# Swap by swap: shaping a minibinder for an alkylhydroperoxidase

The target, an alkylhydroperoxidase from unclassified Gemmatimonadota: MRYDAFRKRLVEAVLHAPGETPEALRRAVLDHGSTPPALASYVDTVKRHAYKVTDADIVSLQQAGQSDDTLFEITVAAAVGAALHRLDRGMAALRGEEPD

The starting binder, 77 residues long: MDEFFEEILETLAFIFKFFSKEISASHFNLLHNPFKAMAEFEGIDVKEVYKIFLKAAKKDNSEEFIKQAEKYIKENQ

Predicted starting complex, target first:
């Protein structure tokens, strides 16, 4: 399977997976787009330093009104997005191209 | 490529422990689509992706929790 087809397939799998979060939110999380301020710090932590996520981080978001389903859906999108970003950089390096 | 998938699976397995003491269908329904896409890319059965995910999850979750996850996956494959 070619890289472009794989990337598209994985992104679509996340965007169209069943759940309560809107596709636009999942896409923003996947693509480093504009995320709601309430989720932005959490998304950044998952993408950069997933192993620094703590019980307290999750409890704080839940207490602020985020459902477990929303948080898990956002987590999946963030994890996939971070991995795809790293893969995109690797593919650009193999072609001798780097993002602007 | 298996390093790419393992990275995603390890991240999800690590964070999975923070979401409820009970395994829910919504968690695995969400995971199934990306896991299936990964399996198609590698040319393997999606069950193998779930096995890699559960192996990573054993690092951070109790045996009882893992047993419940395995039961759910077996019943919904």
């Amino acid at each position: 399977m070619r890289y472009d087809a794989f990337r598209k397939r994985l992104v679509e799998a996340v965007l169209h997976a069943p759940g309560e979060t809107p596709e636009a939110l999942r896409r923003a999380v996947l693509d480093h787009g504009s995320t709601p301020p309430a989720l932005a710090s959490y998304v950044d932590t998952v993408k950069r330093h997933a192993y620094k996520v703590t019980d307290a981080d999750i409890v704080s978001l839940q207490q602020a009104g985020q459902s477990d389903d929303t948080l898990f859906e956002i987590t999946v999108a963030a994890a996939v997005g971070a991995a795809l970003h790293r893969l995109d950089r690797g593919m650009a390096a193999l072609r001798g191209e780097e993002p602007d | 490529m298996d390093e790419f998938f393992e990275e995603i699976l390890e991240t999800l397995a690590f964070i999975f422990k923070f979401f409820s003491k009970e395994i829910s269908a919504s968690h695995f329904n969400l995971l199934h689509n990306p896991f299936k896409a990964m399996a198609e890319f590698e040319g393997i059965d999606v069950k193998e992706v779930y096995k890699i995910f559960l192996k990573a999850a054993k690092k951070d979750n109790s045996e009882e929790f893992i047993k419940q996850a395995e039961k759910y996956i077996k019943e919904n494959q």

The site is mostly helical. Target residues F6, L10, A13 and L87 form one nonpolar patch, and F72, T75 and V76 line another, with A50, Y51 and V53 nearby. Charge comes from target residues such as R9, D55, D69 and R86. The binder covers this surface with its first two helices and the loop between them.

All structures and binding effects here are computed predictions, with nothing measured. Each variant is made from, and compared with, the best design so far, called the reference. Swaps are always in the binder.

## 1. F4V + H27Q

In the binder's first helix, F4 lies against target F6, L10, A83, L84 and L87. In the second, H27 touches target F72.

The pair is predicted to be helpful and becomes the reference. V4 reaches only target A83, Q27 stays on target F72, and binder I8 gains target A79. A bulky ring at position 4 seems dispensable, though neither swap can be credited alone.

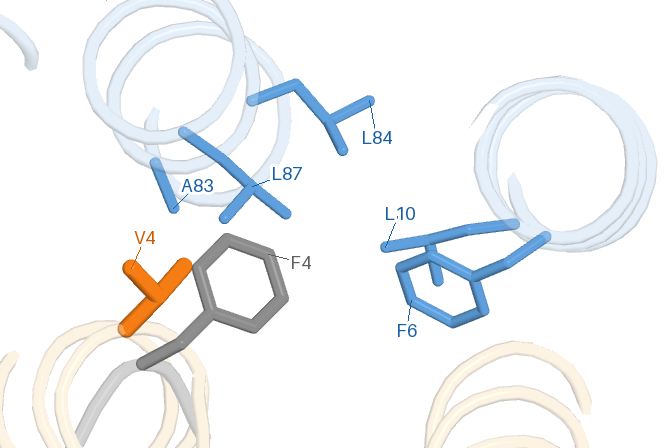
F4V, with the old side chain in gray, the new one in orange, and target F6, L10, A83, L84 and L87 in blue. In every panel, a dashed line is a polar contact in that particular model; the description keeps to bonds found in a majority of the models.

## 2. I15A + F16L + F41H

Binder I15 rests on target V46 and T75, and its first-helix neighbor F16 on target F72. In the second helix, F41 meets target F6.

Together the swaps are predicted to be helpful, and all are carried forward. A15 only grazes the surface, L16 spans target F72, T75 and V76, and H41 keeps target F6. Smaller side chains may let the first helix settle more comfortably.

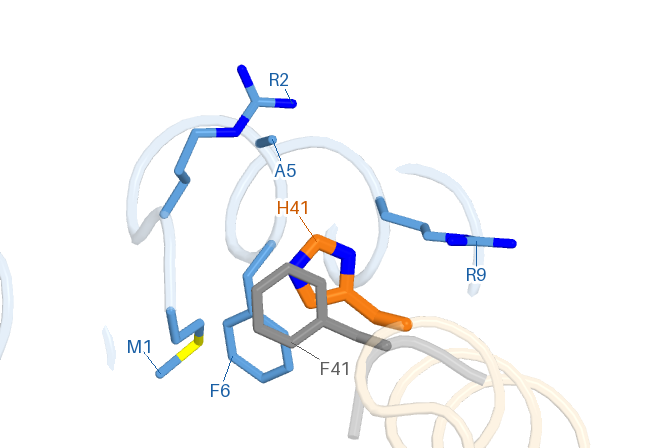
F41H near target A5, F6 and R9, with the old binder laid onto the new pose.

## 3. V4Q + A15G + L31E

Binder V4 touches target M1, F6 and L87, while A15 skims target V46, T75 and A79. In the second helix, L31 covers target F72 and V76.

This combination is predicted to be very harmful and is dropped. The binder cannot be placed reliably, so its new contacts are unknown. Burying a glutamate against nonpolar residues is usually costly, as is putting glycine in a helix, and either could contribute.

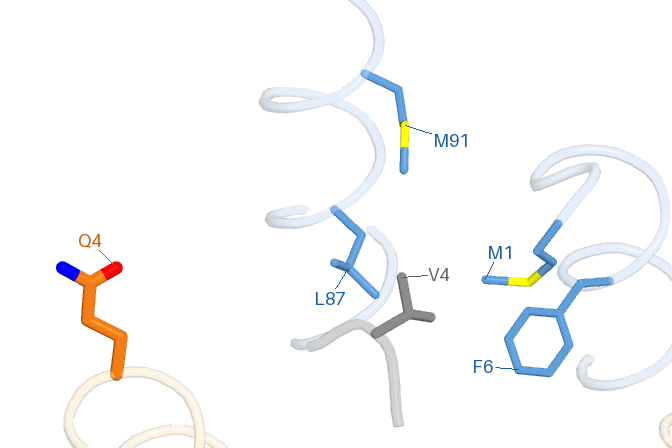
V4Q near target M1, F6, L87 and M91, with the variant laid onto the earlier design's pose.

## 4. F18R + E22P + P34I

In the binder's loop, F18 sits on target V53, T54 and I58, while E22 has no lasting partner. P34, in the second helix, touches target A13 and V14.

The reference stays, because the set is predicted to be harmful. R18 forms a salt bridge with target D55 and a hydrogen bond to the backbone of target V53. P22 remains unengaged, I34 keeps only target V14, and binder L31 loses target V76. Adding one proline and removing another may strain the backbone enough to outweigh the new polar contacts.

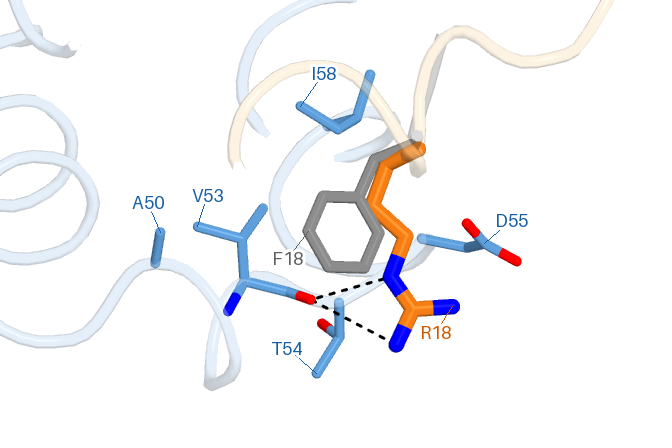
F18R beside target V53, T54, D55 and I58.

## 5. L12I + F18R + F19A

Binder L12, in the first helix, contacts target V76. In the loop, F18 lies on target V53, T54 and I58, and F19 on target I58, L71, F72 and T75.

These swaps are predicted to be helpful, giving a new reference. I12 meets target V80, R18 pairs with target D55, and A19 touches target T75. Binder S20 now reaches target F72, and binder K21 also bridges to target D55. Shedding the rings may let the loop rearrange around that acid. F18R also appears in variant 4, so the accompanying swaps evidently matter.

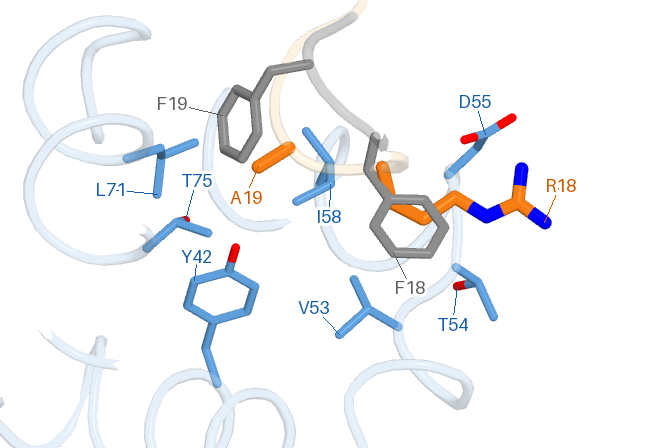
F18R + F19A among target V53, D55, I58, L71 and T75.

## 6. A37V

From the binder's second helix, A37 lightly brushes target R9 and A13.

This lone swap is predicted to be strongly harmful and is not kept. V37 presses on target F6, R9, L10 and A13, but binder F5 loses target F6 and binder L30 loses target A17. The branched side chain may wedge the surfaces apart, and valine also suits helices less well than alanine. More contact at one position need not mean a better fit.

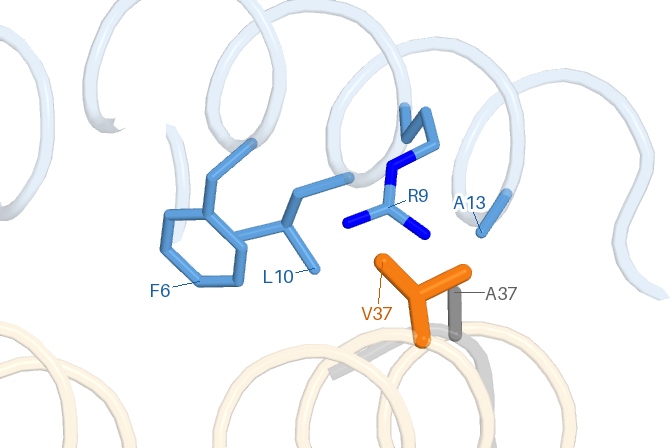
A37V facing target F6, R9, L10 and A13.

## 7. V4P

Near the start of the binder's first helix, V4 leans on target F6 and L87.

Proline is predicted to be harmless, with no real gain, so valine stays. P4 retains target L87, while binder P34 gains target A13 and binder E40 pairs with target R9. A helix's first turn often tolerates proline, which may explain the indifference.

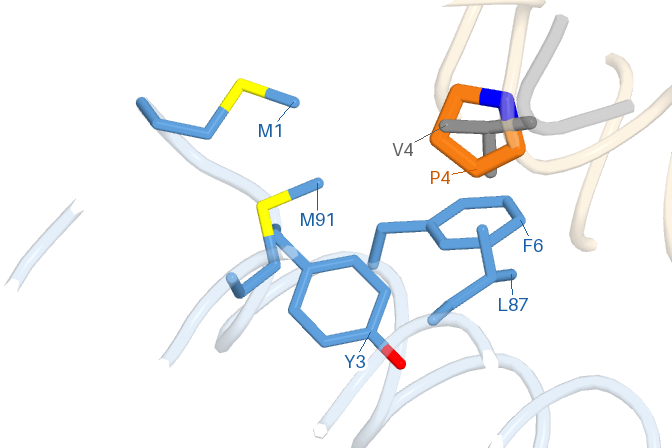
V4P near target M1, F6 and L87.

## 8. E3R + S20K + P34V

Binder E3, in the first helix, has no consistent contact. Loop residue S20 touches target F72, and P34 sits against target V14.

Predicted to be very harmful, the variant is set aside. R3 finds no partner, K20 meets target D68 instead of F72, and V34 only skims its surroundings. Binder V4, E7 and I8 each lose some packing. The loop or second helix may fit poorly with these larger residues, but the cause is not isolated.

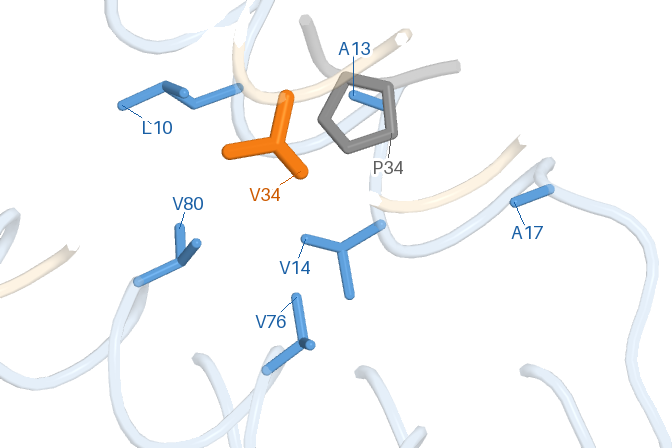
P34V with target L10, A13, V14, V76 and V80.

## 9. F5I + A19P + L30V

Binder F5 contacts target F6, and A19 contacts target T75. From the second helix, L30 nestles among target A17, F72, E73 and V76.

The trio is predicted to be severely harmful, leaving the reference in place. The binder shifts: I5 hardly reaches target F6, P19 lies against target D55, and V30 loses target A17. Binder K21 also gives up its salt bridge. Shorter nonpolar side chains and a stiffer loop could both be responsible.

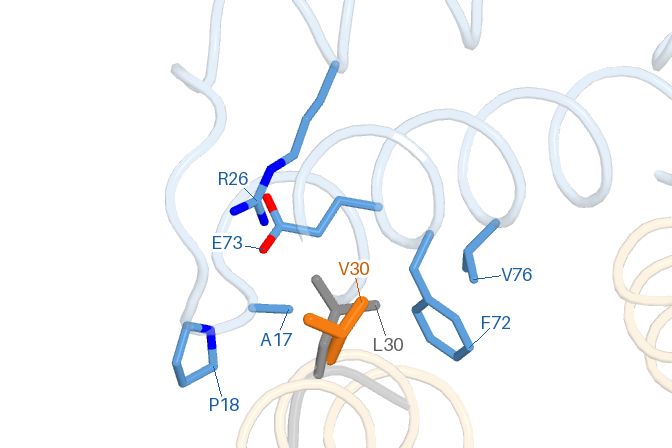
L30V amid target A17, F72, E73 and V76.

## 10. Q27L + N33D

Both positions lie in the binder's second helix. Q27 hydrogen-bonds to target D69 and touches target F72, while N33 bonds to the backbone of target A13 and touches target A17.

Changing both is predicted to be highly harmful, and neither swap is kept. L27 still meets target F72 and D33 rests on target A13, but both hydrogen bonds disappear. Unlike the amides they replace, leucine and charged aspartate have no side-chain donor, a likely reason for the loss.

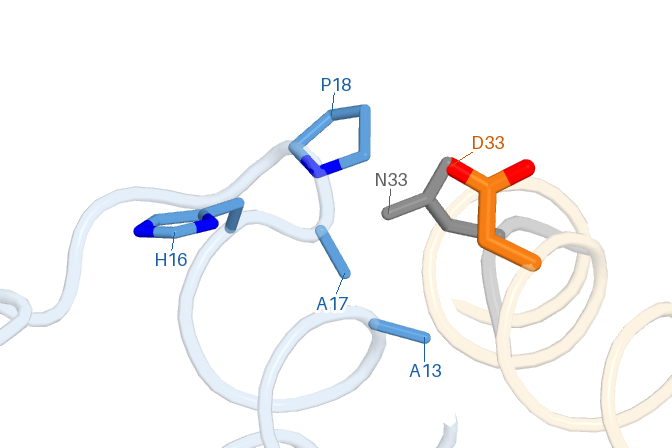
N33D beside target A13, H16, A17 and P18.

## 11. E7R + Q27Y + E42Q

In the binder's first helix, E7 forms a salt bridge with target R86 and touches target L87. In the second, Q27 engages target D69 and F72, while E42 has no regular partner.

This set is predicted to be very harmful and is discarded. R7 scarcely meets target R86, Y27 keeps target F72 without the hydrogen bond, and Q42 stays free. Replacing an attractive charge pair with two positive charges is a plausible part of the cost.

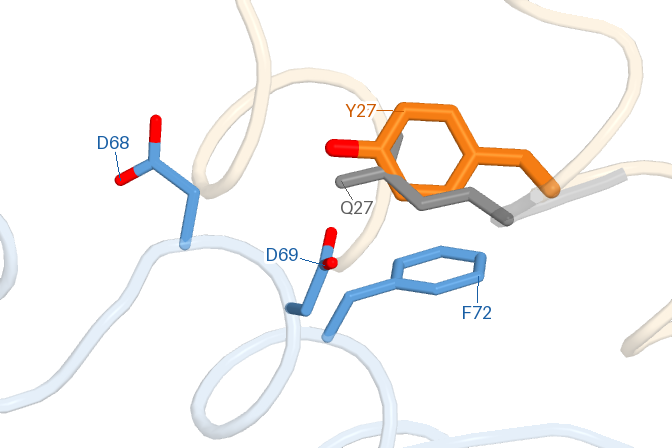
Q27Y near target D68, D69 and F72.

## 12. S26L

Early in the binder's second helix, S26 hydrogen-bonds to target D69.

Leucine here is predicted to be helpful and joins the reference. L26 has no persistent contact with the target, while binder E7 gains target A83. These contacts do not readily explain the improvement. Leucine favors helices more than serine does, so it may steady the binder itself.

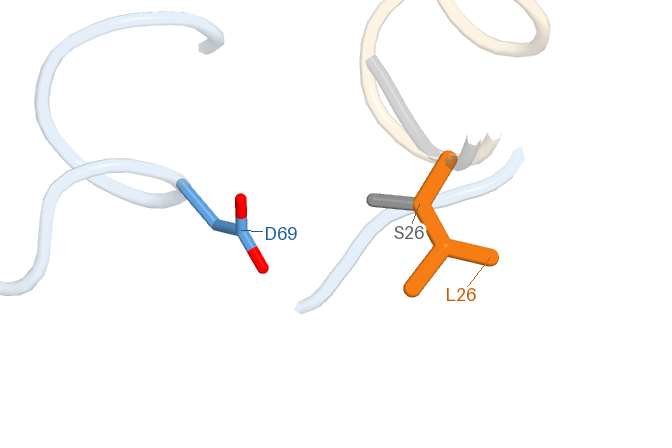
S26L and target D69.

## 13. D2E + F14A

Binder D2 makes no stable contact. Farther along the first helix, F14 lies against target A50 and Y51.

The pair is predicted to be strongly harmful, so the reference holds. E2 remains unengaged, and A14 only just reaches target A50 and Y51. In the binder's loop, R18 loses its bridge to target D55 and A19 leaves target T75. The missing ring is the likelier cause, perhaps because it helps position the loop.

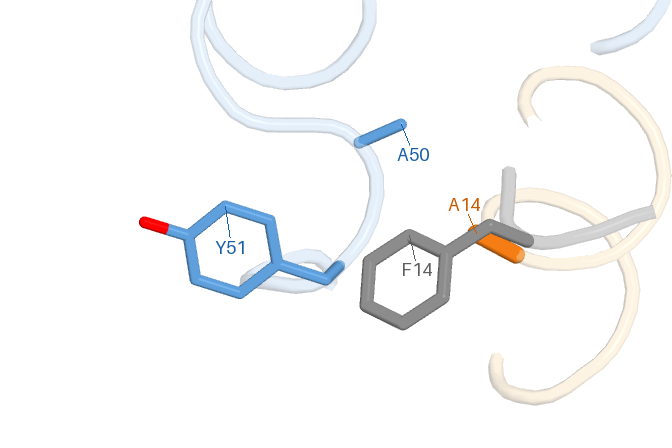
F14A opposite target A50 and Y51.

## 14. F14A + N33S + M38I

Binder F14 covers target A50 and Y51, and N33 bonds to the backbone of target A13. In the second helix, M38 reaches target F6 and L10.

None is carried forward, as together they are predicted to be very harmful. A14 makes only glancing contact, S33 touches target A13 and A17 without the hydrogen bond, and I38 loses target L10. Weakening separate parts of the interface probably adds up.

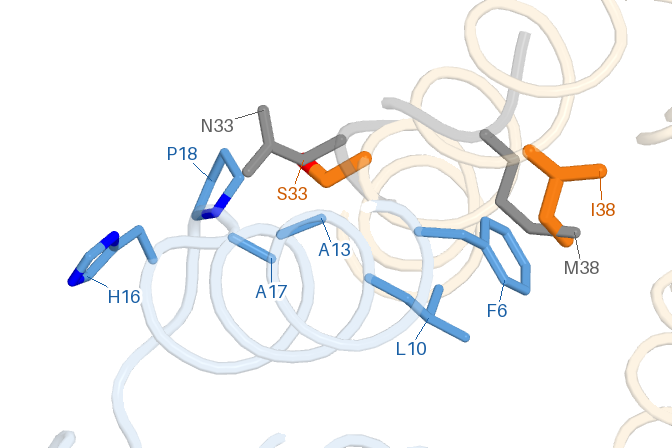
N33S + M38I with target F6, L10, A13 and A17.

## 15. F14V + N33D

In the reference, F14 sets its ring on target A50 and Y51, while N33 engages target A13 and A17.

These swaps are predicted to be severely harmful and are dropped. No dependable arrangement of the complex emerges, so contacts cannot explain the result. It is consistent with a need for the ring, the amide or both.

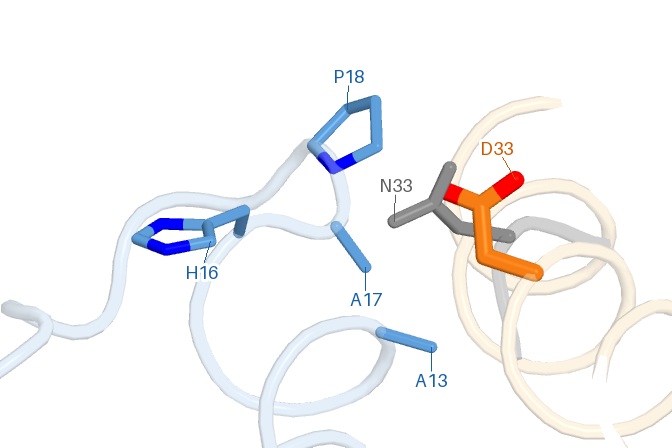
N33D with target A13, H16, A17 and P18.

## 16. R18G

Binder loop residue R18 rests on target V53 and pairs with target D55.

Glycine is predicted to be highly harmful, and arginine stays. G18 merely brushes target D55 and I58. Binder A19 loses target T75 and binder S20 loses target F72, although L26 picks up target P18, G19 and D69. Removing the salt bridge while adding flexibility probably unsettles the loop.

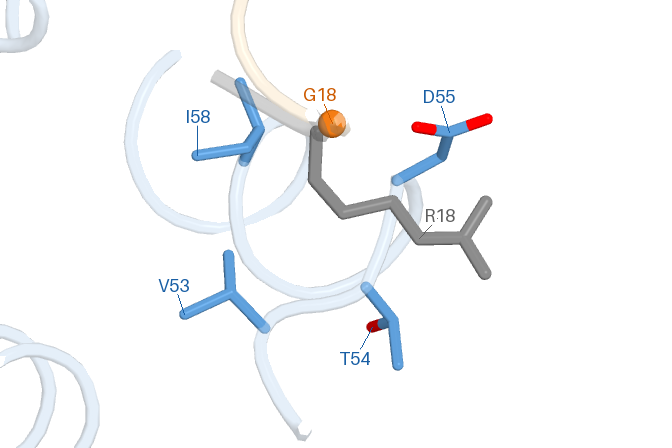
R18G near target V53, T54, D55 and I58.

## The best design

Variant 12 is the overall best, predicted to be a large improvement on the start. It carries F4V + L12I + I15A + F16L + F18R + F19A + S26L + H27Q + F41H.

Its sequence: MDEVFEEILETIAFALKRASKEISALQFNLLHNPFKAMAEHEGIDVKEVYKIFLKAAKKDNSEEFIKQAEKYIKENQ

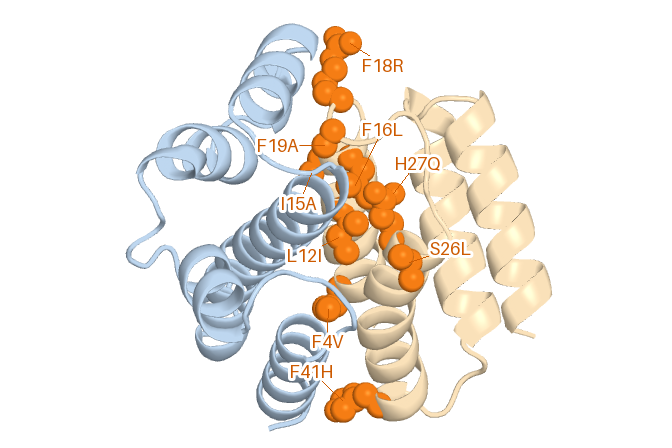
The final complex, with the target in pale blue, the binder in pale orange, and side chains that differ from the start as orange spheres.

## What this target wants

The predictions favor nonpolar side chains sized to fit the target's helices. Binder L16, L30 and L31 cover target F72 and V76, while binder F5, I8 and M38 gather around target F6. Binder F14 supplies a ring for target A50 and Y51. Every variant that shrinks it fares much worse, though each carries other swaps too.

Around this packing, the favored design matches polar partners: an acid at binder position 7 for target R86, positive charges at 18 and 21 for target D55, and amide donors at 27 and 33 for target D69 and the backbone of target A13. Of these, only position 18 is tested alone, where arginine far outperforms glycine.

Bulk is not always rewarded. The predictions favor alanine over valine at binder position 37, accommodate alanine at 15 and 19, and accept valine or proline at 4. They also prefer leucine to serine at 26, despite the lost hydrogen bond.

They argue most directly against crowding binder position 37 or stripping the side chain from 18. Combined swaps also suggest avoiding a charge at 31, a positive residue facing target R86, and the replacement of binder P34 with a branched side chain.